Side-chain changes in a minibinder against a Eubacteriales metal-dependent transcriptional regulator

A cysteine lay in the middle of the binding site, one helical turn from a tyrosine on one side and a glutamate on the other. This mostly helical surface belonged to the target, a metal-dependent transcriptional regulator from Eubacteriales. The binder was a 92-residue minibinder with three helices.

Target sequence: MKLHTSGEDYLEAILIQQNRNGCARSVDVAEFLGVSKASVCRAIRLLREGGFVDMDREKLLRLTKVGLEAARRIYERHCLLTEILIALGVDAETAEEDACRIEHDLSADSFGKIREFWQKRTGETESRSALGPEAAEEFGEPARTTA

Starting binder sequence: SEREEELAFRVWFLEMENRLIAARIPQLIENGSNEKLREEIEELERIREKARELLEEVEDPEELEKLKKLIRSVERLIRRLEREIKKREAAQ

Co-folded model of the target and the binder:
């Protein structure tokens, strides 16, 4: 059980469940986050009071416009930081765990700089591989990442 | 509009999921079990199915192009994983 799960972790989990499964249920959020059902119920009540989450009559969770924006920001950070750490050679499982530790702690300015740096770097790599994905595979760059 | 924003978000989400899977694939091929490889294929197939559904709803040409590129990327990744599984099974 995670004792320090933030409200943003709950919003992210709801986002992921909704987009992967078409719906978000409290039991699936609890399993995804590794927390008790009681913890989820308390967190959802607070998030509903804050205007981040709605619950329909069938007990399905939905993100409000504000909740969706918050969830999108955190998920973008999670995905980008994970991708960067993997590219640096960190084991994929460790990269995902470390991204979770970092994603809440960055200022918006610092994350924005990291995103710009990474997008430029990946854009430059894609430009060098402008011959297409098939040509890039023959050219040898992917072989190093698969080794 | 609100509808167009919602559709663009769904496209973005699928793109992010695909990028994460792609980033993991080299390590999965090196160290992952066949079970893990098949799990990733199932996720990629789900992404492909959702992207195809969005092709029928999205009207914005930029978002349509993103979806078409995403589907091609997903299919390439599926083939790469399937080849690895076949290679391992042939070596047994």
């Amino acid at each position: 059980m995670k004792l320090h799960t933030s409200g943003e972790d709950y919003l992210e989990a709801i986002l992921i469940q909704q987009n992967r499964n078409g719906c978000a249920r409290s039991v699936d959020v609890a399993e995804f986050l590794g927390v008790s059902k009681a913890s989820v119920c308390r967190a959802i009540r607070l998030l509903r009071e804050g205007g981040f989450v709605d619950m329909d009559r069938e007990k399905l969770l939905r993100l409000t416009k504000v909740g969706l924006e918050a969830a999108r920001r955190i998920y973008e950070r999670h995905c980008l930081l994970t991708e960067i750490l993997i590219a640096l050679g960190v084991d994929a499982e460790t990269a995902e765990e470390d991204a979770c530790r970092i994603e809440h702690d960055l200022s918006a300015d610092s994350f924005g700089k990291i995103r710009e740096f990474w997008q430029k770097r990946t854009g430059e790599t894609e430009s060098r591989s402008a011959l297409g994905p098939e040509a890039a595979e023959e050219f040898g760059e992917p072989a190093r990442t698969t080794a | 509009s609100e509808r167009e924003e919602e559709l663009a978000f769904r496209v973005w989400f699928l793109e992010m999921e695909n990028r994460l899977i792609a980033a993991r694939i080299p390590q999965l091929i090196e160290n992952g079990s066949n079970e893990k490889l098949r799990e990733e294929i199932e996720e990629l197939e789900r992404i492909r199915e959702k992207a195809r559904e969005l092709l029928e709803e999205v009207e914005d040409p930029e978002e349509l192009e993103k979806l078409k590129k995403l589907i091609r990327s997903v299919e390439r990744l599926i083939r790469r994983l399937e080849r690895e599984i076949k290679k391992r099974e042939a070596a047994q």

All structures and effects described here came from computation, not measurement. The starting binder met the target mainly through its first helix. Its Phe9, Trp12 and Phe13 gathered around target Arg72 and Tyr75, its Met16 and Leu20 covered target Cys79, and its Gln27 reached the loop leading to target Ala92. Binder Glu17 and Arg19 formed salt bridges with target Arg20 and Glu83, respectively. Each variant was made from, and compared with, the best design at that point, called the working design.

1. Changing leucine 20 to glutamate, in the binder's first helix, was predicted to destabilize the complex severely. The leucine had rested against target Cys79 and Thr82, whereas the glutamate variant could not be placed reliably on the target. A carboxylate is costly to remove from water, and neither target residue offered a positive charge in return, which probably accounted for the loss. Leu20 was retained.

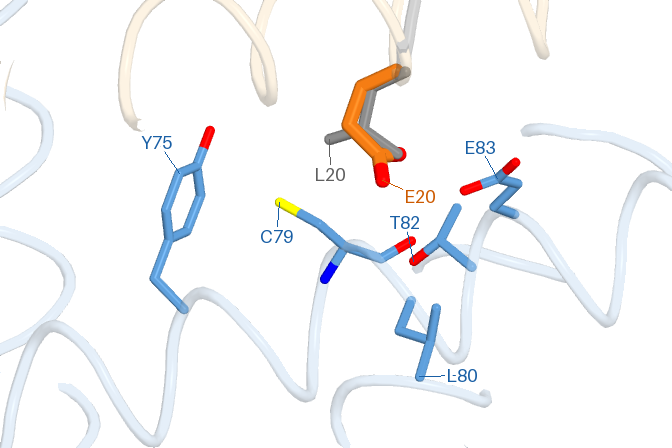
Binder leucine 20 to glutamate is overlaid on the earlier pose, with the old side chain in gray, the new one in orange, and target Tyr75, Cys79, Leu80, Thr82 and Glu83 in blue. Only one of the repeated predictions is pictured each time, with dashes for its possible hydrogen bonds; the description keeps to bonds found in a majority of the models.

2. The variant with arginine 19 changed to histidine scored below the working design. This first-helix arginine had formed a salt bridge with target Glu83, and with histidine the binder's position became uncertain. Histidine is shorter and mostly uncharged at neutral pH, so it was probably a poor partner for the glutamate. The change was dropped.

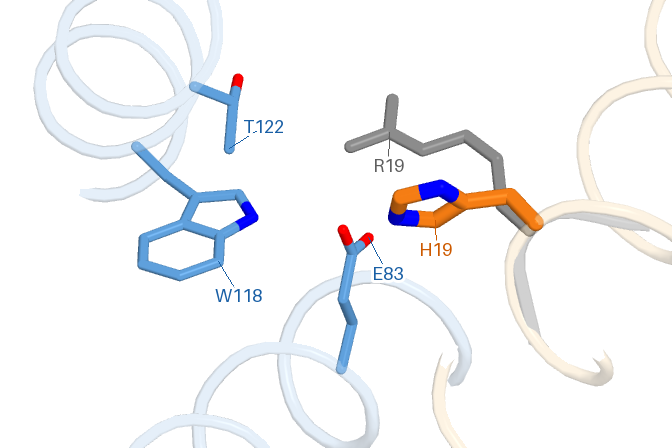
Binder arginine 19 to histidine is overlaid on the earlier pose beside target Glu83, Trp118 and Thr122.

3. Methionine 16 to lysine, also in the first helix, was predicted to stabilize the complex greatly. Both side chains lay against target Cys79, so the contacts did not account for the gain. One possibility was that the lysine's hydrocarbon stem preserved the packing while its charged tip suited an acidic neighborhood that included target Glu76, although no salt bridge was seen. This variant became the working design.

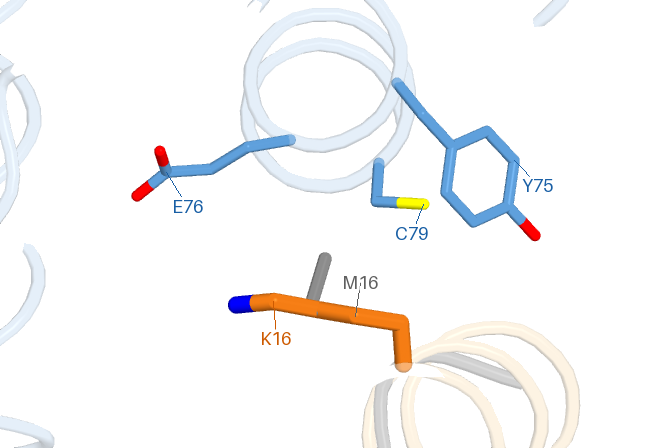
Binder methionine 16 to lysine is shown with target Tyr75, Glu76 and Cys79, with the old binder overlaid on the new pose.

4. In the third helix, changing lysine 86 to glutamate left predicted stability about the same. The binder shifted on the target, but neither side chain made a lasting contact with it. The charge reversal apparently lay too far from the interface to matter, and Lys86 stayed.

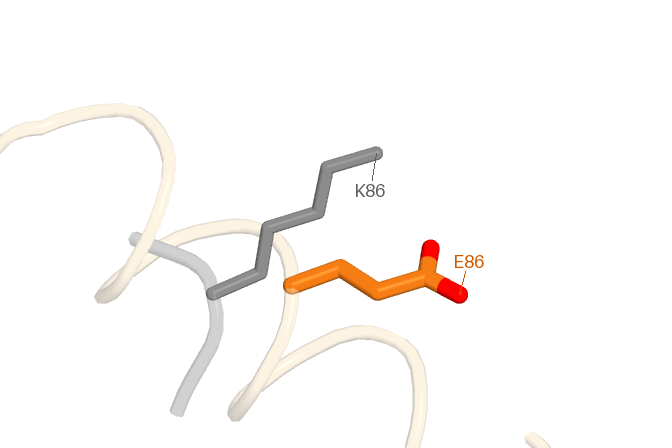
Binder lysine 86 to glutamate is shown, with no target residue near enough to draw.

5. The variant with glutamate 15 changed to alanine scored about level with the working design. Although position 15 belonged to the first helix and adjoined binder Lys16, neither residue there engaged the target consistently. Successive side chains in a helix point about 100 degrees apart, so sequence neighbors can face quite different surroundings. The change was not kept.

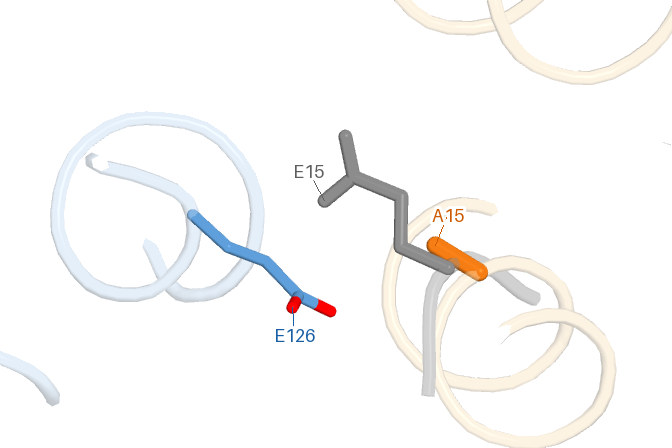
Binder glutamate 15 to alanine is shown with target Glu126.

6. Changing tryptophan 12 to phenylalanine in the first helix was predicted to destabilize the complex. The tryptophan had spanned target Arg72, Tyr75 and Glu76, while the phenylalanine reached only Arg72. The binder also moved, bringing its Lys16 against target Tyr75. The smaller ring probably left uncovered some of the surface that the broad indole had filled, and the new lysine contact did not appear to make up for it. The working design kept Trp12.

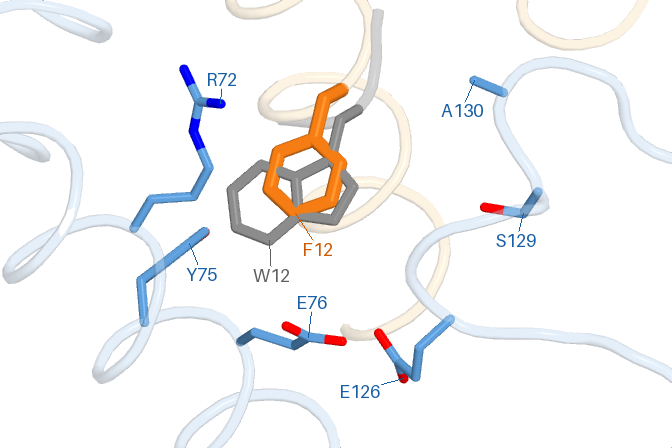
Binder tryptophan 12 to phenylalanine appears among target residues including Arg72, Tyr75 and Glu76.

7. Glutamate 62 to lysine, in the third helix, made no appreciable difference to predicted stability. The binder settled somewhat differently, but neither residue held a persistent contact with the target. Acidic target residues such as Glu134 and Glu138 were in the vicinity, yet proximity alone did not give the lysine a salt bridge. The change was set aside.

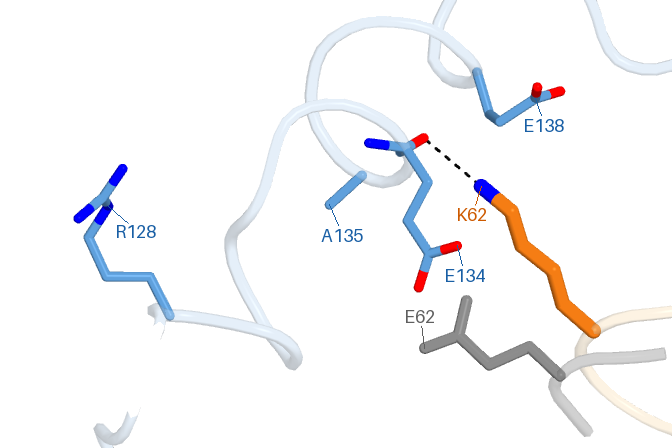
Binder glutamate 62 to lysine is shown with target Arg128, Glu134, Ala135 and Glu138.

8. A variant combining glutamate 30 to arginine, in the first helix, with glutamate 43 to lysine, in the second, scored above the working design. Neither position was in sustained contact with the target before or after. Elsewhere, binder Phe13 gained contact with target Arg20, and binder Glu17 formed a hydrogen bond to target Tyr75. Replacing two acidic residues with basic ones may have improved long-range attraction to acidic parts of the target or helped seat the first helix, but the contributions of the two changes could not be separated. Both were carried forward.

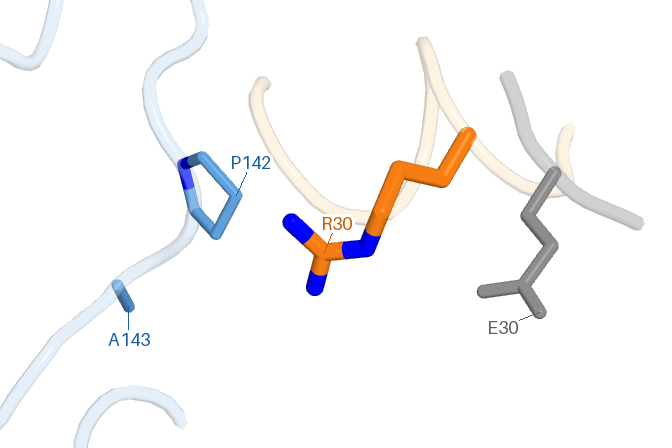
Binder glutamate 30 to arginine is shown with target Pro142 and Ala143.

9. With arginine 80 changed to isoleucine, the design scored much as before. The binder's placement shifted, but this third-helix position had no regular partner on the target with either residue. A hydrophobic side chain generally helps an interface only when it has a surface to cover, and the isoleucine seemed to find none. Arg80 remained in the binder.

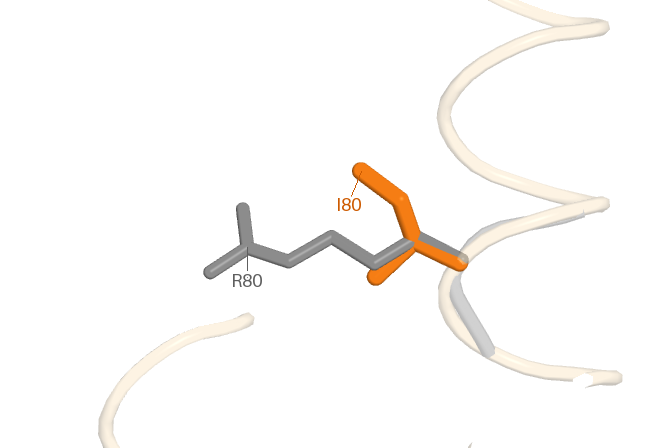
Binder arginine 80 to isoleucine is shown with the old binder overlaid on the new pose and no target residue within drawing range.

10. Arginine 10 to leucine and arginine 19 to glutamine, made together in the first helix, were predicted to destabilize the complex. Binder position 10 only grazed target Asn19 with either side chain. Binder Arg19 had lain against target Glu83 and formed a salt bridge with it, whereas the neutral glutamine kept no lasting contact. Loss of that charge pair was the likelier cause, in line with the histidine variant, although a contribution from Leu10 could not be excluded. Neither change was adopted.

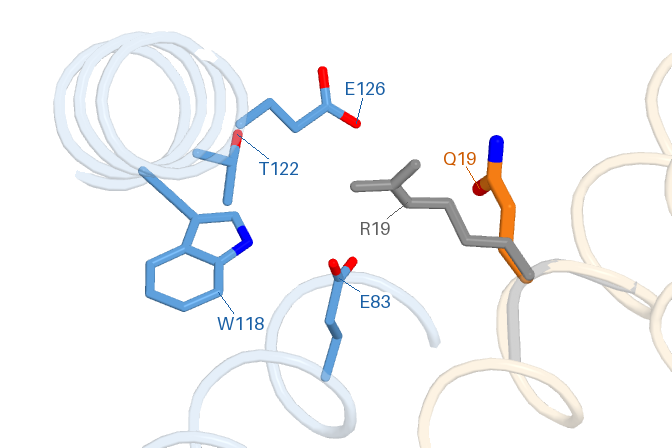
Binder arginine 19 to glutamine is shown beside target Glu83, Trp118, Thr122 and Glu126.

11. Changing phenylalanine 13 to glutamate gave a variant that scored below the working design. The first-helix ring had nestled among target Ile16, Asn19, Arg20 and Tyr75. The glutamate instead made a hydrogen bond to target Asn19 and a salt bridge with target Arg72, and the binder moved. In the new arrangement, binder Glu6 also paired with target Arg72, while binder Phe9 touched target Arg128 and binder Trp12 hydrogen-bonded to that residue's backbone. However, Phe9 left target Leu15 and Leu68, and binder Glu17 lost its salt bridge with target Arg20. The new polar contacts, which had to compete with water, apparently did not repay the loss of aromatic packing and the original seating. Phe13 was retained.

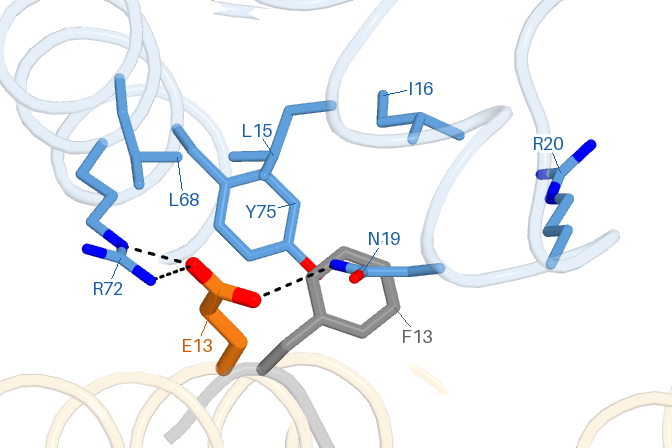
Binder phenylalanine 13 to glutamate appears among target residues including Ile16, Asn19, Arg20, Arg72 and Tyr75.

12. Glutamine 27 to methionine, late in the first helix, was predicted to make the complex less stable. The glutamine had hydrogen-bonded to the backbone of target Val90 and Ala92 while resting against Asp91 and Ala92. Methionine spread over target Ile86 and the stretch from Gly89 to Ala92, but made no hydrogen bonds. Exposed backbone groups need polar partners, so the amide was probably worth more here than broader nonpolar coverage. The working design kept Gln27.

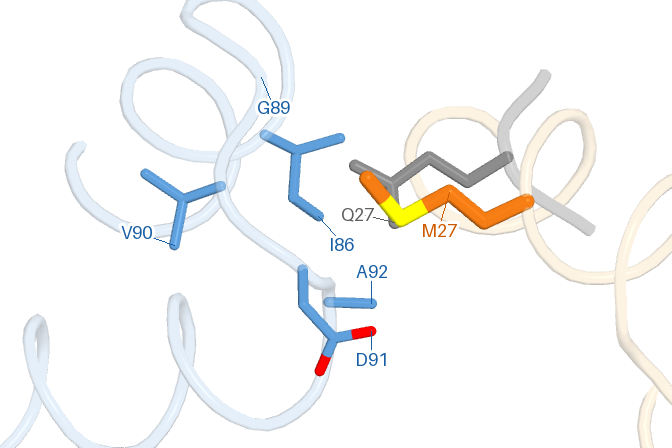
Binder glutamine 27 to methionine is shown with target Ile86, Gly89, Val90, Asp91 and Ala92.

13. Phenylalanine 9 to asparagine, early in the first helix, was predicted to stabilize the complex. The phenylalanine had leaned on target Leu15, Leu68 and Arg72. Asparagine gave up the leucines but stayed against Arg72 and added a hydrogen bond to it. At this end of the interface, a small polar residue able to accept a hydrogen bond from arginine may have fitted better than a bulky ring. Asn9 entered the working design.

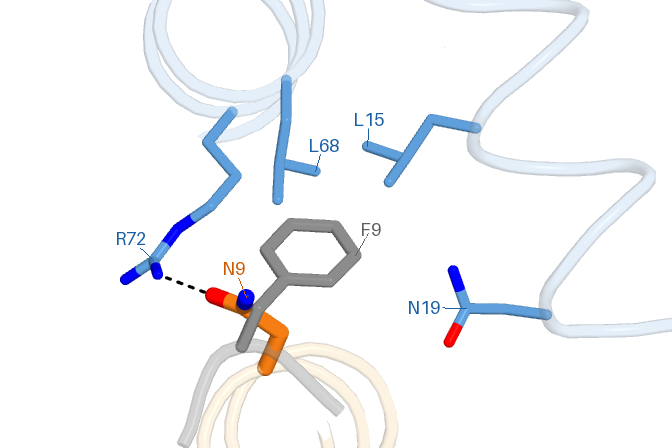
Binder phenylalanine 9 to asparagine is shown with target Leu15, Asn19, Leu68 and Arg72.

14. The variant pairing leucine 20 to valine with proline 26 to arginine, both in the first helix, scored roughly even with the working design. Valine still touched target Cys79 but no longer reached Thr82, and binder position 26 had no consistent target contact in either form. The binder shifted, and its Arg19 lost a salt bridge with target Glu126 that the working design had acquired by then. A smaller nonpolar residue thus seemed tolerable at position 20, unlike glutamate, though removing a proline from the helix might have masked a cost. Neither change was carried forward.

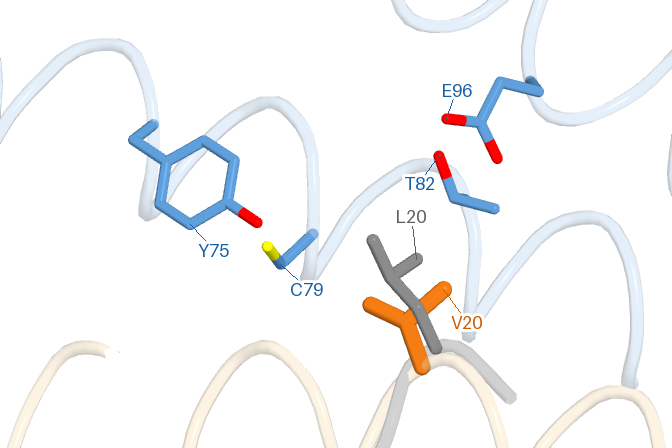
Binder leucine 20 to valine is shown with target Tyr75, Cys79, Thr82 and Glu96.

15. When arginine 19 was changed to leucine, the variant scored below the working design. The arginine had lain along target Glu83 and formed salt bridges with Glu83 and Glu126. Leucine held no persistent contact, and the binder moved. Together with the histidine and glutamine variants, this suggested that the acidic patch called for a long, positively charged side chain. Binder Arg19 stayed.

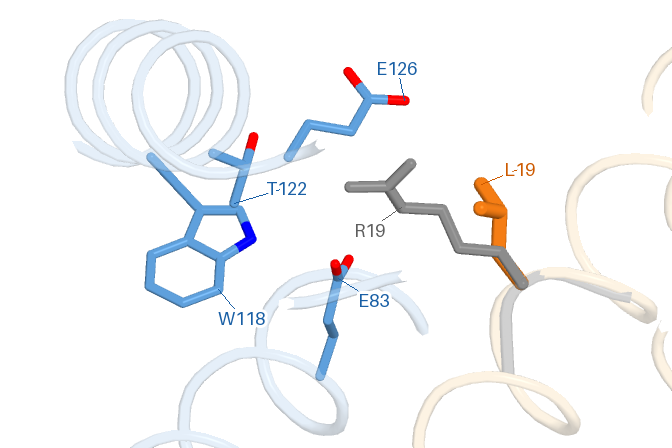
Binder arginine 19 to leucine is shown beside target Glu83, Trp118, Thr122 and Glu126.

16. Changing the binder's own arginine 72 to serine, in the third helix, left predicted stability essentially unchanged. The arginine had no regular contact with the target, while the serine made a hydrogen bond to target Glu138. That bond lay outside the main site and probably offered little over bonding to water. The change was not kept.

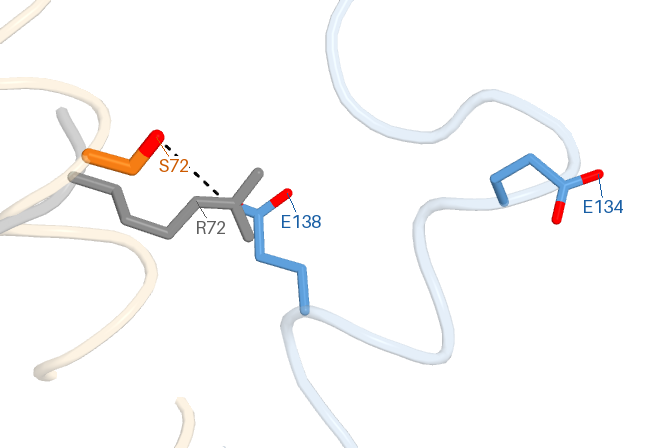
Binder arginine 72 to serine is shown with target Glu134 and Glu138.

The best design overall was variant 13, which scored far above the starting binder and had a confidently predicted interface. It carried phenylalanine 9 to asparagine, methionine 16 to lysine, glutamate 30 to arginine and glutamate 43 to lysine. In its modelled complex, binder Lys16 lay against target Tyr75 rather than Cys79, and Lys50 in the binder's second helix hydrogen-bonded to the backbone of target Asn19 and Arg20.

Final binder sequence: SEREEELANRVWFLEKENRLIAARIPQLIRNGSNEKLREEIEKLERIREKARELLEEVEDPEELEKLKKLIRSVERLIRRLEREIKKREAAQ

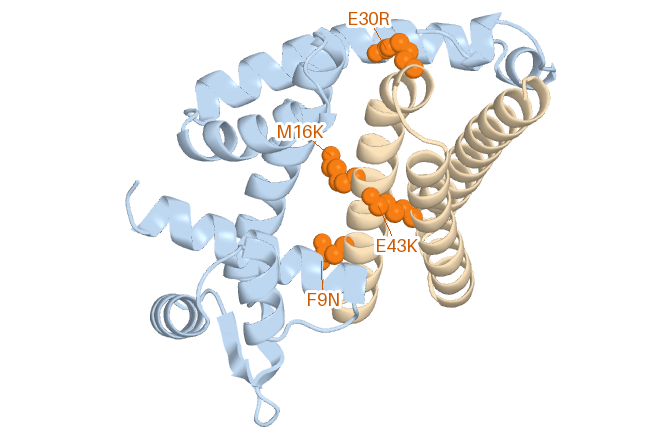
The whole final complex is shown with the target in pale blue, the binder in pale orange, and the side chains that differ from the start as orange spheres.

Overall, the predictions favored an interface carried by the binder's first helix, with nonpolar packing flanked by specific polar contacts. For packing, they favored a broad aromatic at position 12 against target Arg72 and Tyr75, an aromatic at 13 between target Ile16 and Tyr75, and an aliphatic residue at 20 over target Cys79. Lysine in place of methionine at 16 gave the largest predicted gain, though the reason remained uncertain. Arginine was preferred at 19, facing target Glu83 and Glu126. At the ends of the interface, the predictions favored amides, with asparagine at 9 for target Arg72 and glutamine at 27 for the backbone of target Val90 and Ala92. Basic residues at 30 and 43 were favored when introduced together, while other changes away from the main contact face made little difference. The choices to avoid, according to the predictions, were an acidic residue at 13 or 20, a smaller ring at 12, a shorter and uncharged side chain at 19, and nonpolar coverage in place of hydrogen bonding at 27.